Target, a Peptidase M15C domain-containing protein from a marine sediment metagenome (possibly a single domain of it): MYPYGERSQANLDTCHWELQDLFNEAKKHRNISIICGYRSNEQQAIELEEGSTTLGPGESGHNSDPSNAVDAIPYPTTKEDWEDREYWVEWSSWIKGLAAGLGISIISGFDWDNDFDLDDQKFYDGPHFERMRVKVS

Starting minibinder: QTLFEQFEEGKLSSKEFIQFLKMMIKILLNYEDDVDDEEKKKLIREAAREAREEIKAAKKNKKALFKAGKRLSDKADELMQ

In silico complex, binder last:
Amino acid sequence: MYPYGERSQANLDTCHWELQDLFNEAKKHRNISIICGYRSNEQQAIELEEGSTTLGPGESGHNSDPSNAVDAIPYPTTKEDWEDREYWVEWSSWIKGLAAGLGISIISGFDWDNDFDLDDQKFYDGPHFERMRVKVS
Amino acid sequence: QTLFEQFEEGKLSSKEFIQFLKMMIKILLNYEDDVDDEEKKKLIREAAREAREEIKAAKKNKKALFKAGKRLSDKADELMQ
Repeated sequence: MYPYGERSQANLDTCHWELQDLFNEAKKHRNISIICGYRSNEQQAIELEEGSTTLGPGESGHNSDPSNAVDAIPYPTTKEDWEDREYWVEWSSWIKGLAAGLGISIISGFDWDNDFDLDDQKFYDGPHFERMRVKVS
Repeated sequence: QTLFEQFEEGKLSSKEFIQFLKMMIKILLNYEDDVDDEEKKKLIREAAREAREEIKAAKKNKKALFKAGKRLSDKADELMQ
């Protein structure tokens, strides 16, 4: 089991308690880095302008306080892993499986089979996980 | 097939490739947590800043984006050793 580094812990601390529970549980089984939690509306606008997202200020789960979204990756991730589509399929599925076992409803930014047809210009966001606001279990 | 190869073949738009490059930058910056050496931390942050500037300057020019991505990939290899 690995403690989170200072940056990862600070990012996770900005997230909804269900996301915190999920990634604290996940950390017991794999080494993980938390890249992003809360993102201000101002930063969201910058990312939209740069083409990093299709969502405007206030439209992202990251813009909620506490954050309804988290970007996380397995750690370490090699350069070959970054470039491998199947790596992100495995990561997404593993976290979704753990969330289901904990009774936490999430969606993944790489949930291509279930959400692909809703947005013709959807970008891949392999690290992204977002809490569903309706608590159904 | 790598995301660089998919971009070269026209299977990824410039917007999609930019998102991929931004993800690479996030991962590189996060490697800083493994580093105890303050000079190496500065080099990581510097590499990330330079990559962001190159991507912004390249806009949607495919050749410039590809070169920016390759330089970022090479720099990441050096710094994550």

All structures and outcomes here are computed rather than measured, each effect reflecting how a predicted interface is rated.

## Glu16 and Leu28

What do Glu16 to Gln and Leu28 to Lys together mean for binding? Both sit in the binder's second helix, where Glu16 rests against target Phe123 and Leu28 grazes target Trp82.

Predicted binding is reduced, so the starting design remains the parent, the design on which mutants are built. The mutant cannot be placed reliably on the target. A charge beside Trp82 may be unwelcome, but either change could be responsible.

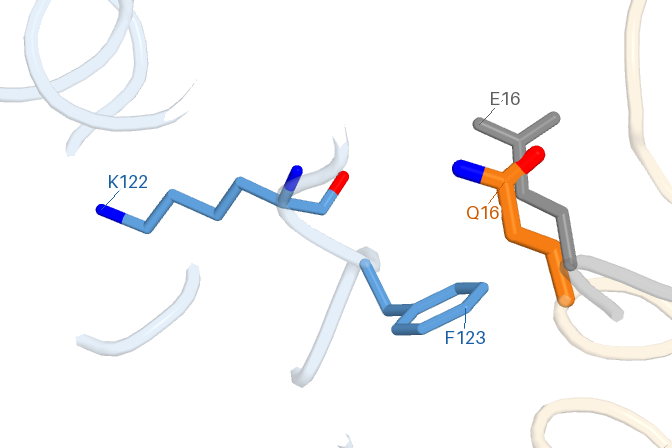
Glu16 to Gln near target Lys122 and Phe123, overlaid on the parent's pose, with the old side chain gray, the new one orange and target residues blue. Each close-up shows one of several predicted models, with close polar atoms joined by dashes; only those that persist from model to model count as bonds in the text.

## Met23

How does Met23 to Ile fare? This second-helix methionine lies against target Trp88 and Pro127.

Predicted binding is about unchanged, and Met23 stays. Isoleucine keeps the position hydrophobic while branching close to the backbone, but the modelled pose is too uncertain to show how it fits.

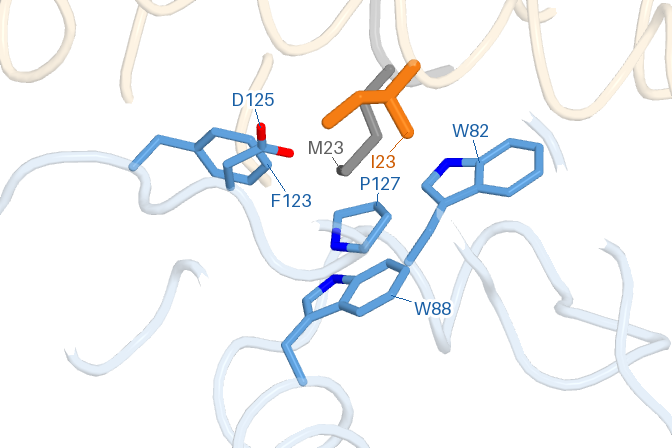
Met23 to Ile, with target Trp82, Trp88, Phe123 and Pro127.

## Leu3

Would Leu3 to Ile make the binder hold the target any differently? Leu3, in the first helix, only brushes target Trp82 and Glu83.

No, the prediction is essentially the same, and the parent stands. Ile3 meets target Phe123, while binder Gln19 loses its contact with that ring. Binder Glu16 and Tyr31 pick up target Tyr124 and Tyr75, respectively. A side chain of the same size seems just to redistribute the packing.

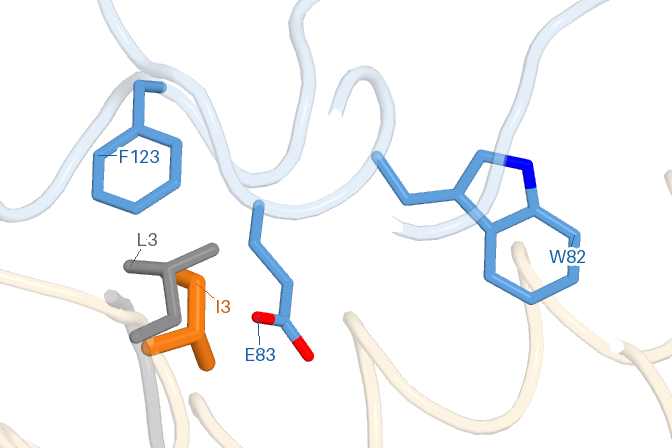
Leu3 to Ile, with target Trp82, Glu83 and Phe123.

## Asp34

Is Asp34 to Glu harmful or helpful? In the binder's second helix, Asp34 lies against target Tyr75 and hydrogen bonds to it.

Neither, according to the prediction, so Asp34 is retained. The longer acid still touches Tyr75 but gives up the hydrogen bond. New contacts elsewhere, including a salt bridge from binder Asp74 to target Lys79, may offset that loss.

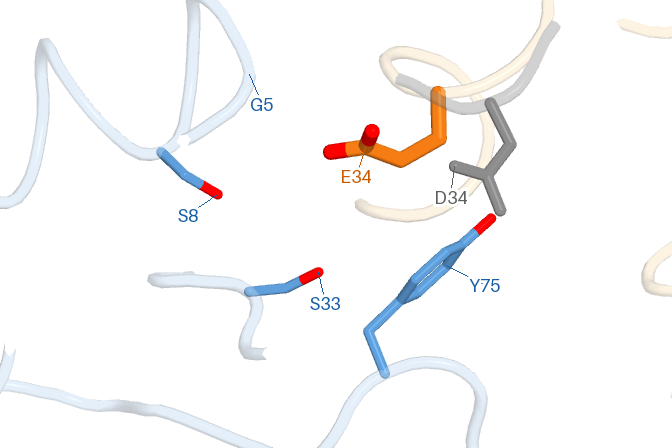
Asp34 to Glu, with target Ser8, Ser33 and Tyr75.

## Leu28 and Tyr31

Would Leu28 to Arg with Tyr31 to Phe count as affinity maturation? In the second helix, Leu28 lightly touches target Trp82, and Tyr31 has no lasting target contact.

No, the pair erodes predicted affinity and is dropped. No dependable pose emerges. Both mutants with a positive charge at position 28 do worse, perhaps because the position needs a hydrophobic residue, though each carries another change that could explain it.

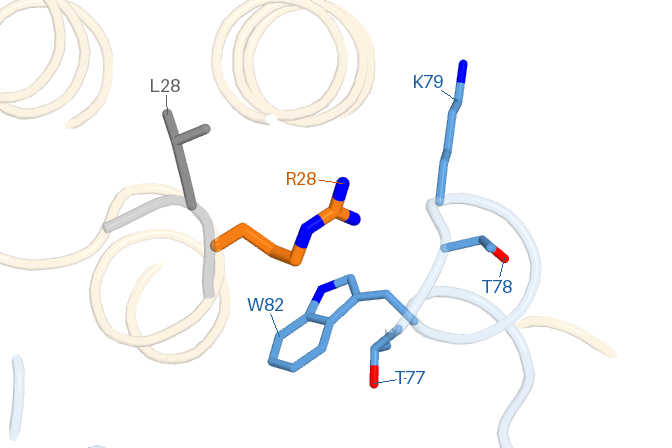
Leu28 to Arg, with target Thr77, Thr78, Lys79 and Trp82.

## Lys22 and Ile27

Are Lys22 to Tyr and Ile27 to Trp likely to reinforce the interaction? On the second helix, Lys22 forms a salt bridge with target Glu50 and both touches and hydrogen bonds to target Ser52. Ile27 nestles against target Ile73, Trp82 and Trp88.

No, predicted binding is left much as it is, and neither change is kept. With the pose uncertain, this says little about whether the large rings fit, or whether one helps while the other hurts.

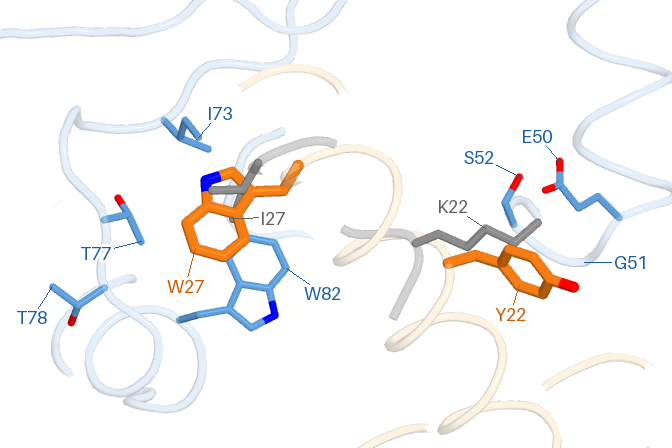
Lys22 to Tyr and Ile27 to Trp, with target Glu50, Ser52, Ile73 and Trp82.

## Gln19

What is the consequence of Gln19 to Phe? This second-helix glutamine leans on target Phe123 and hydrogen bonds to the backbone of target Tyr124.

Predicted binding is largely unaltered, so Gln19 remains. Phenylalanine covers target Ser52, Phe123 and Asp125 but cannot make the hydrogen bond. Binder Asn30 gains contacts, while binder Met23 leaves target Trp88 and binder Lys26 loses its salt bridge to target Asp71. The gains and losses appear to cancel.

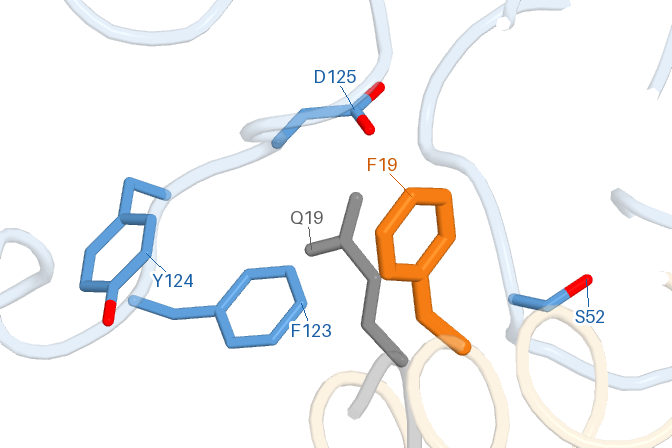
Gln19 to Phe, with target Ser52, Phe123, Tyr124 and Asp125.

## Leu3 and Ile27

What becomes of binding with Leu3 to Glu and Ile27 to Glu? Leu3 skims target Trp82 and Glu83, while Ile27 sits among target Ile73, Trp82 and Trp88.

Predicted binding is impaired, and the parent is unchanged. The mutant finds no settled pose. Burying an acid in the hydrophobic patch at position 27 would be costly, and Glu3 might repel target Glu83, but these effects cannot be separated.

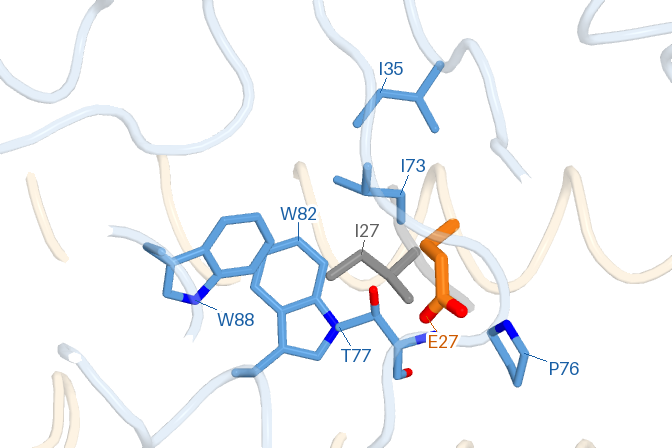
Ile27 to Glu, with target Ile35, Ile73, Trp82 and Trp88.

## Met24

Would Met24 to Leu bind any differently from the parent? Met24 extends from the second helix to target Trp82.

No, predicted binding hardly moves, and Met24 stays. The shorter leucine makes no consistent target contact, and binder Met23 loses target Trp88. New polar links, such as binder Lys22 to target Glu47, may compensate.

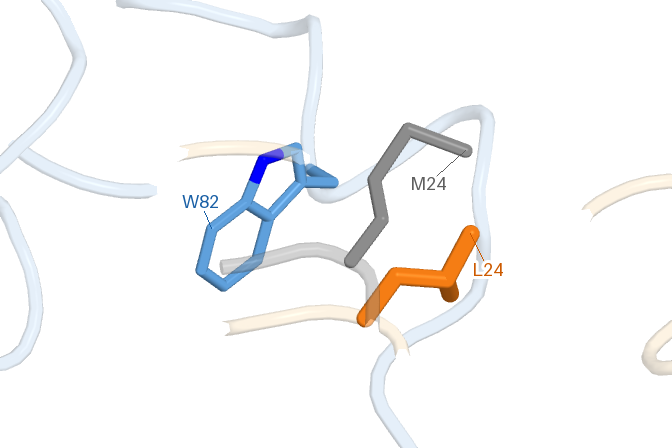
Met24 to Leu, with target Trp82.

## Lys22

Does Lys22 to His hurt or help? Lys22 pairs with the charge of target Glu50 and hydrogen bonds to Ser52 in the adjoining target loop.

It helps, by the prediction, and this mutant becomes the parent. His22 lies against both residues and hydrogen bonds to the backbone of Glu50. Binder Arg52, in the third helix, takes over the salt bridge to Glu50. Binder Lys26 switches from target Asp71 to Glu47, and binder Met23 loses target Trp88. A compact polar ring probably suits this spot, fitting against the backbone while a neighbour supplies the charge.

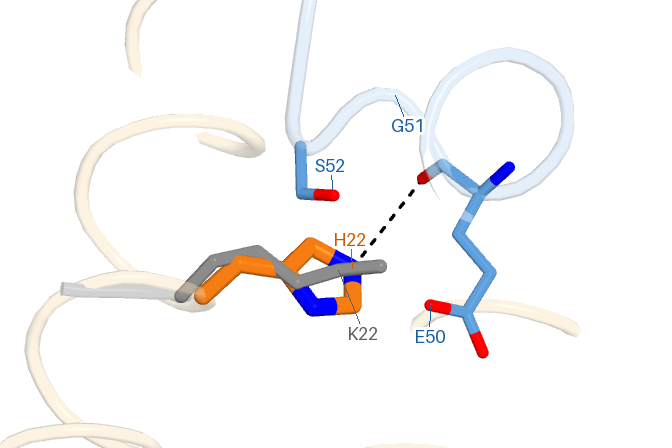
Lys22 to His, with target Glu50, Gly51 and Ser52.

## Gln19 with His22 in place

Does Gln19 to Tyr mature affinity? In the current parent, Gln19 makes only glancing contact with the target's loop from Gly51 to Thr54 and with target Gln121.

No, predicted affinity stays about flat, and the change is set aside. Tyr19 reaches target Ser52, Lys122 and Asp125, hydrogen bonding to the last. As with phenylalanine, added contact brings no clear benefit, and the structure does not reveal why.

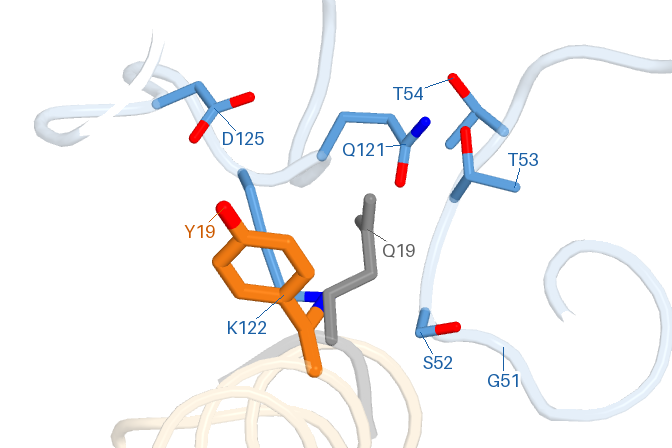
Gln19 to Tyr, with target Ser52, Gln121, Lys122 and Asp125.

## His22 and Asp34

Is the interaction likely to be strengthened by His22 to Lys with Asp34 to Val? Binder His22 engages target Glu50 and Ser52, and binder Asp34 rests on target Tyr75.

No, the prediction is that it is undermined, so the parent stands. The pose becomes uncertain. Restoring lysine undoes the earlier gain, which may be explanation enough. Valine favors helices only weakly, but its own effect is unknown.

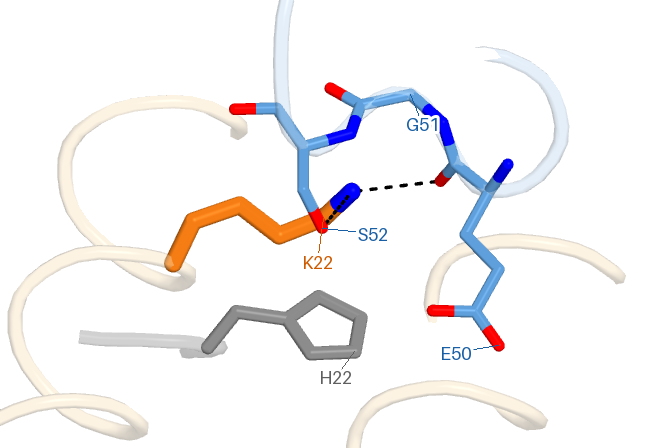
His22 to Lys, with target Glu50, Gly51 and Ser52.

## Leu3 with His22 in place

What does Leu3 to Tyr do to binding? In this parent, Leu3 only just reaches target Glu83, Phe123 and Tyr124.

Predicted binding is greatly enhanced, and Tyr3 joins His22 in the new parent. Tyrosine settles against target Arg85 and Phe123, and its backbone hydrogen bonds to that of target Glu83. Binder Gln1 makes a similar backbone bond with Arg85. Binder Met23 regains target Trp88 and binder Lys26 bonds to target Ser52, though binder Met24 leaves target Trp82. The ring probably fills space that leucine and isoleucine cannot, anchoring the binder's N-terminus.

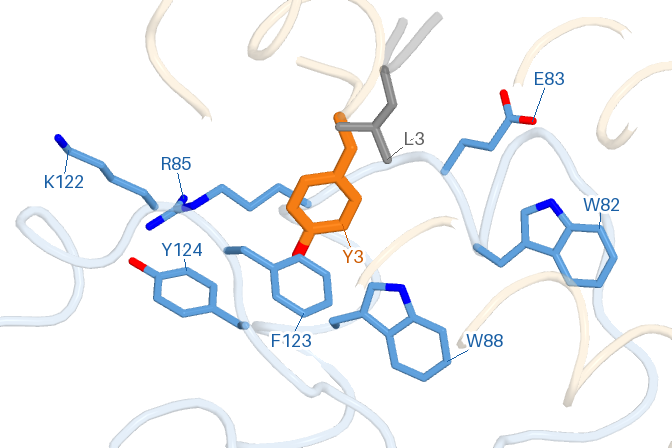
Leu3 to Tyr, with target Glu83, Arg85, Trp88, Phe123 and Tyr124.

## Lys26 and Asp34

How do Lys26 to Arg and Asp34 to His fare together? Lys26, in the second helix, forms a salt bridge with target Glu47 and a hydrogen bond with target Ser52, close to the like charge of target Arg39. Asp34 touches and hydrogen bonds to target Tyr75.

Predicted binding is severely impaired, and the pair is discarded. Arg26 keeps Glu47 and stays near Arg39, and His34 still touches Tyr75, but both hydrogen bonds vanish. So does the backbone bond from binder Gln1 to target Arg85. This mutant alone cannot show which change matters.

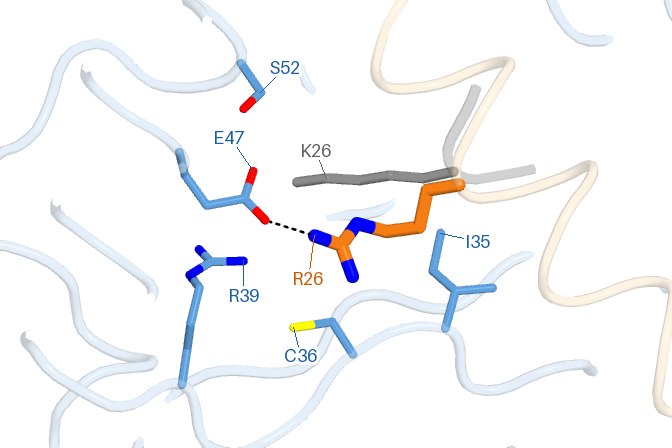
Lys26 to Arg, with target Ile35, Arg39, Glu47 and Ser52.

## Lys26 alone

Would Lys26 to Arg by itself bind any differently? The lysine again starts out linked to target Glu47 and Ser52, near target Arg39.

No, the prediction is essentially level, and Lys26 stays. Arginine trades those links for a salt bridge to target Asp71, so either positive side chain seems able to find an acid. The previous drop therefore points to His34 or to the combination. Glu34 also lost the Tyr75 hydrogen bond, without penalty, so losing the negative charge or adding a ring may matter more.

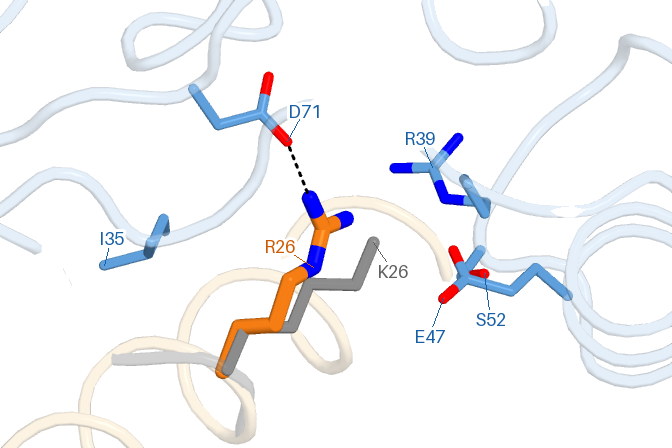
Lys26 to Arg, with target Arg39, Glu47, Ser52 and Asp71.

## Asn30

Is Asn30 to Asp a help or a hindrance? From the second helix, Asn30 hydrogen bonds to target Ser33 and touches target Ile35, both on a strand.

Neither, in the prediction, and Asn30 is retained. Aspartate preserves both contacts, probably because it has nearly the same shape and can also accept a hydrogen bond.

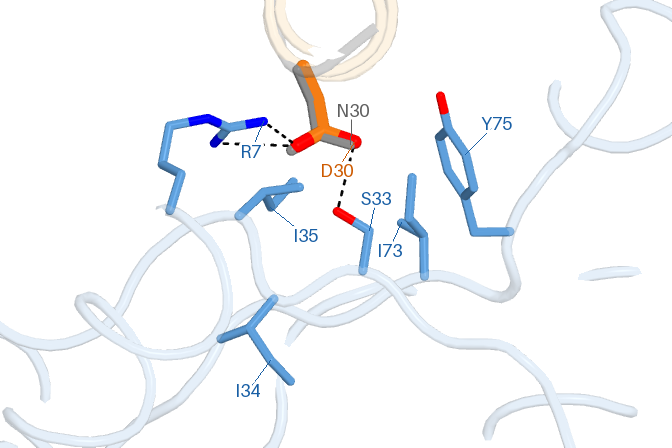
Asn30 to Asp, with target Arg7, Ser33 and Ile35.

## Met23 and Asp33

Would Met23 to Leu with Asp33 to Gln mature affinity? In the second helix, Met23 contacts target Trp88, Phe123 and Pro127, while Asp33 lies against target Arg7 and forms a salt bridge with it.

Yes, predicted affinity rises, and both changes are kept. Leu23 holds Trp88 and Pro127 but leaves Phe123, and Gln33 stays against Arg7 with a hydrogen bond in place of the salt bridge. Binder Met24 returns to target Trp82, while binder Lys26 and Ile27 lose target Ser52 and Ile73, respectively. Leucine is less flexible than methionine and glutamine favors helices more than aspartate does, so either could contribute, but neither is tested alone.

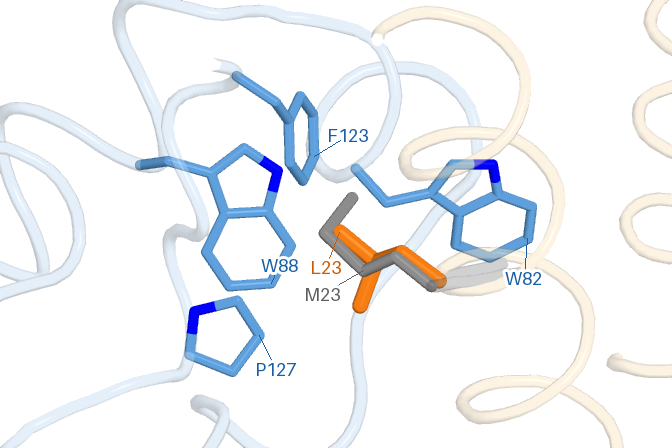
Met23 to Leu, with target Trp82, Trp88, Phe123 and Pro127.

## What the target wants

The best design carries Leu3 to Tyr, Lys22 to His, Met23 to Leu and Asp33 to Gln. Its modelled interface is confident, and it is predicted to bind far better than the start.

Final sequence: QTYFEQFEEGKLSSKEFIQFLHLMIKILLNYEQDVDDEEKKKLIREAAREAREEIKAAKKNKKALFKAGKRLSDKADELMQ

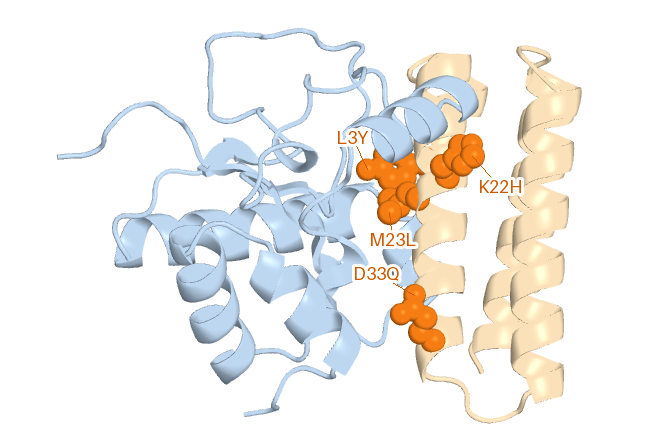
The final complex, with the target pale blue, the binder pale orange and side chains that differ from the start as orange spheres.

The predictions favor a hydrophobic centre, with binder Leu23, Met24, Ile27, Ala76 and Met80 covering target Trp82, Trp88 and Pro127, and binder Phe20 against target Glu83 and Phe123. The clearest gain comes from tyrosine at binder position 3, which in the final design meets target Arg85, Trp88 and Phe123 and hydrogen bonds to the backbone of target Tyr124.

Around that centre, they favor polar binder residues: histidine at 22 against target Glu50 and Ser52, lysine or arginine at 26 near target Glu47 or Asp71, asparagine or aspartate at 30 for target Ser33, and an acid at 34 beside target Tyr75. Glutamine at 33, facing target Arg7, is supported only together with Leu23.

Aromatic rings at binder position 19 bring no clear predicted gain. The predictions also argue against acids at 3 and 27, positive charges at 28, and histidine or valine at 34, although each of these warnings comes from a mutant with paired changes.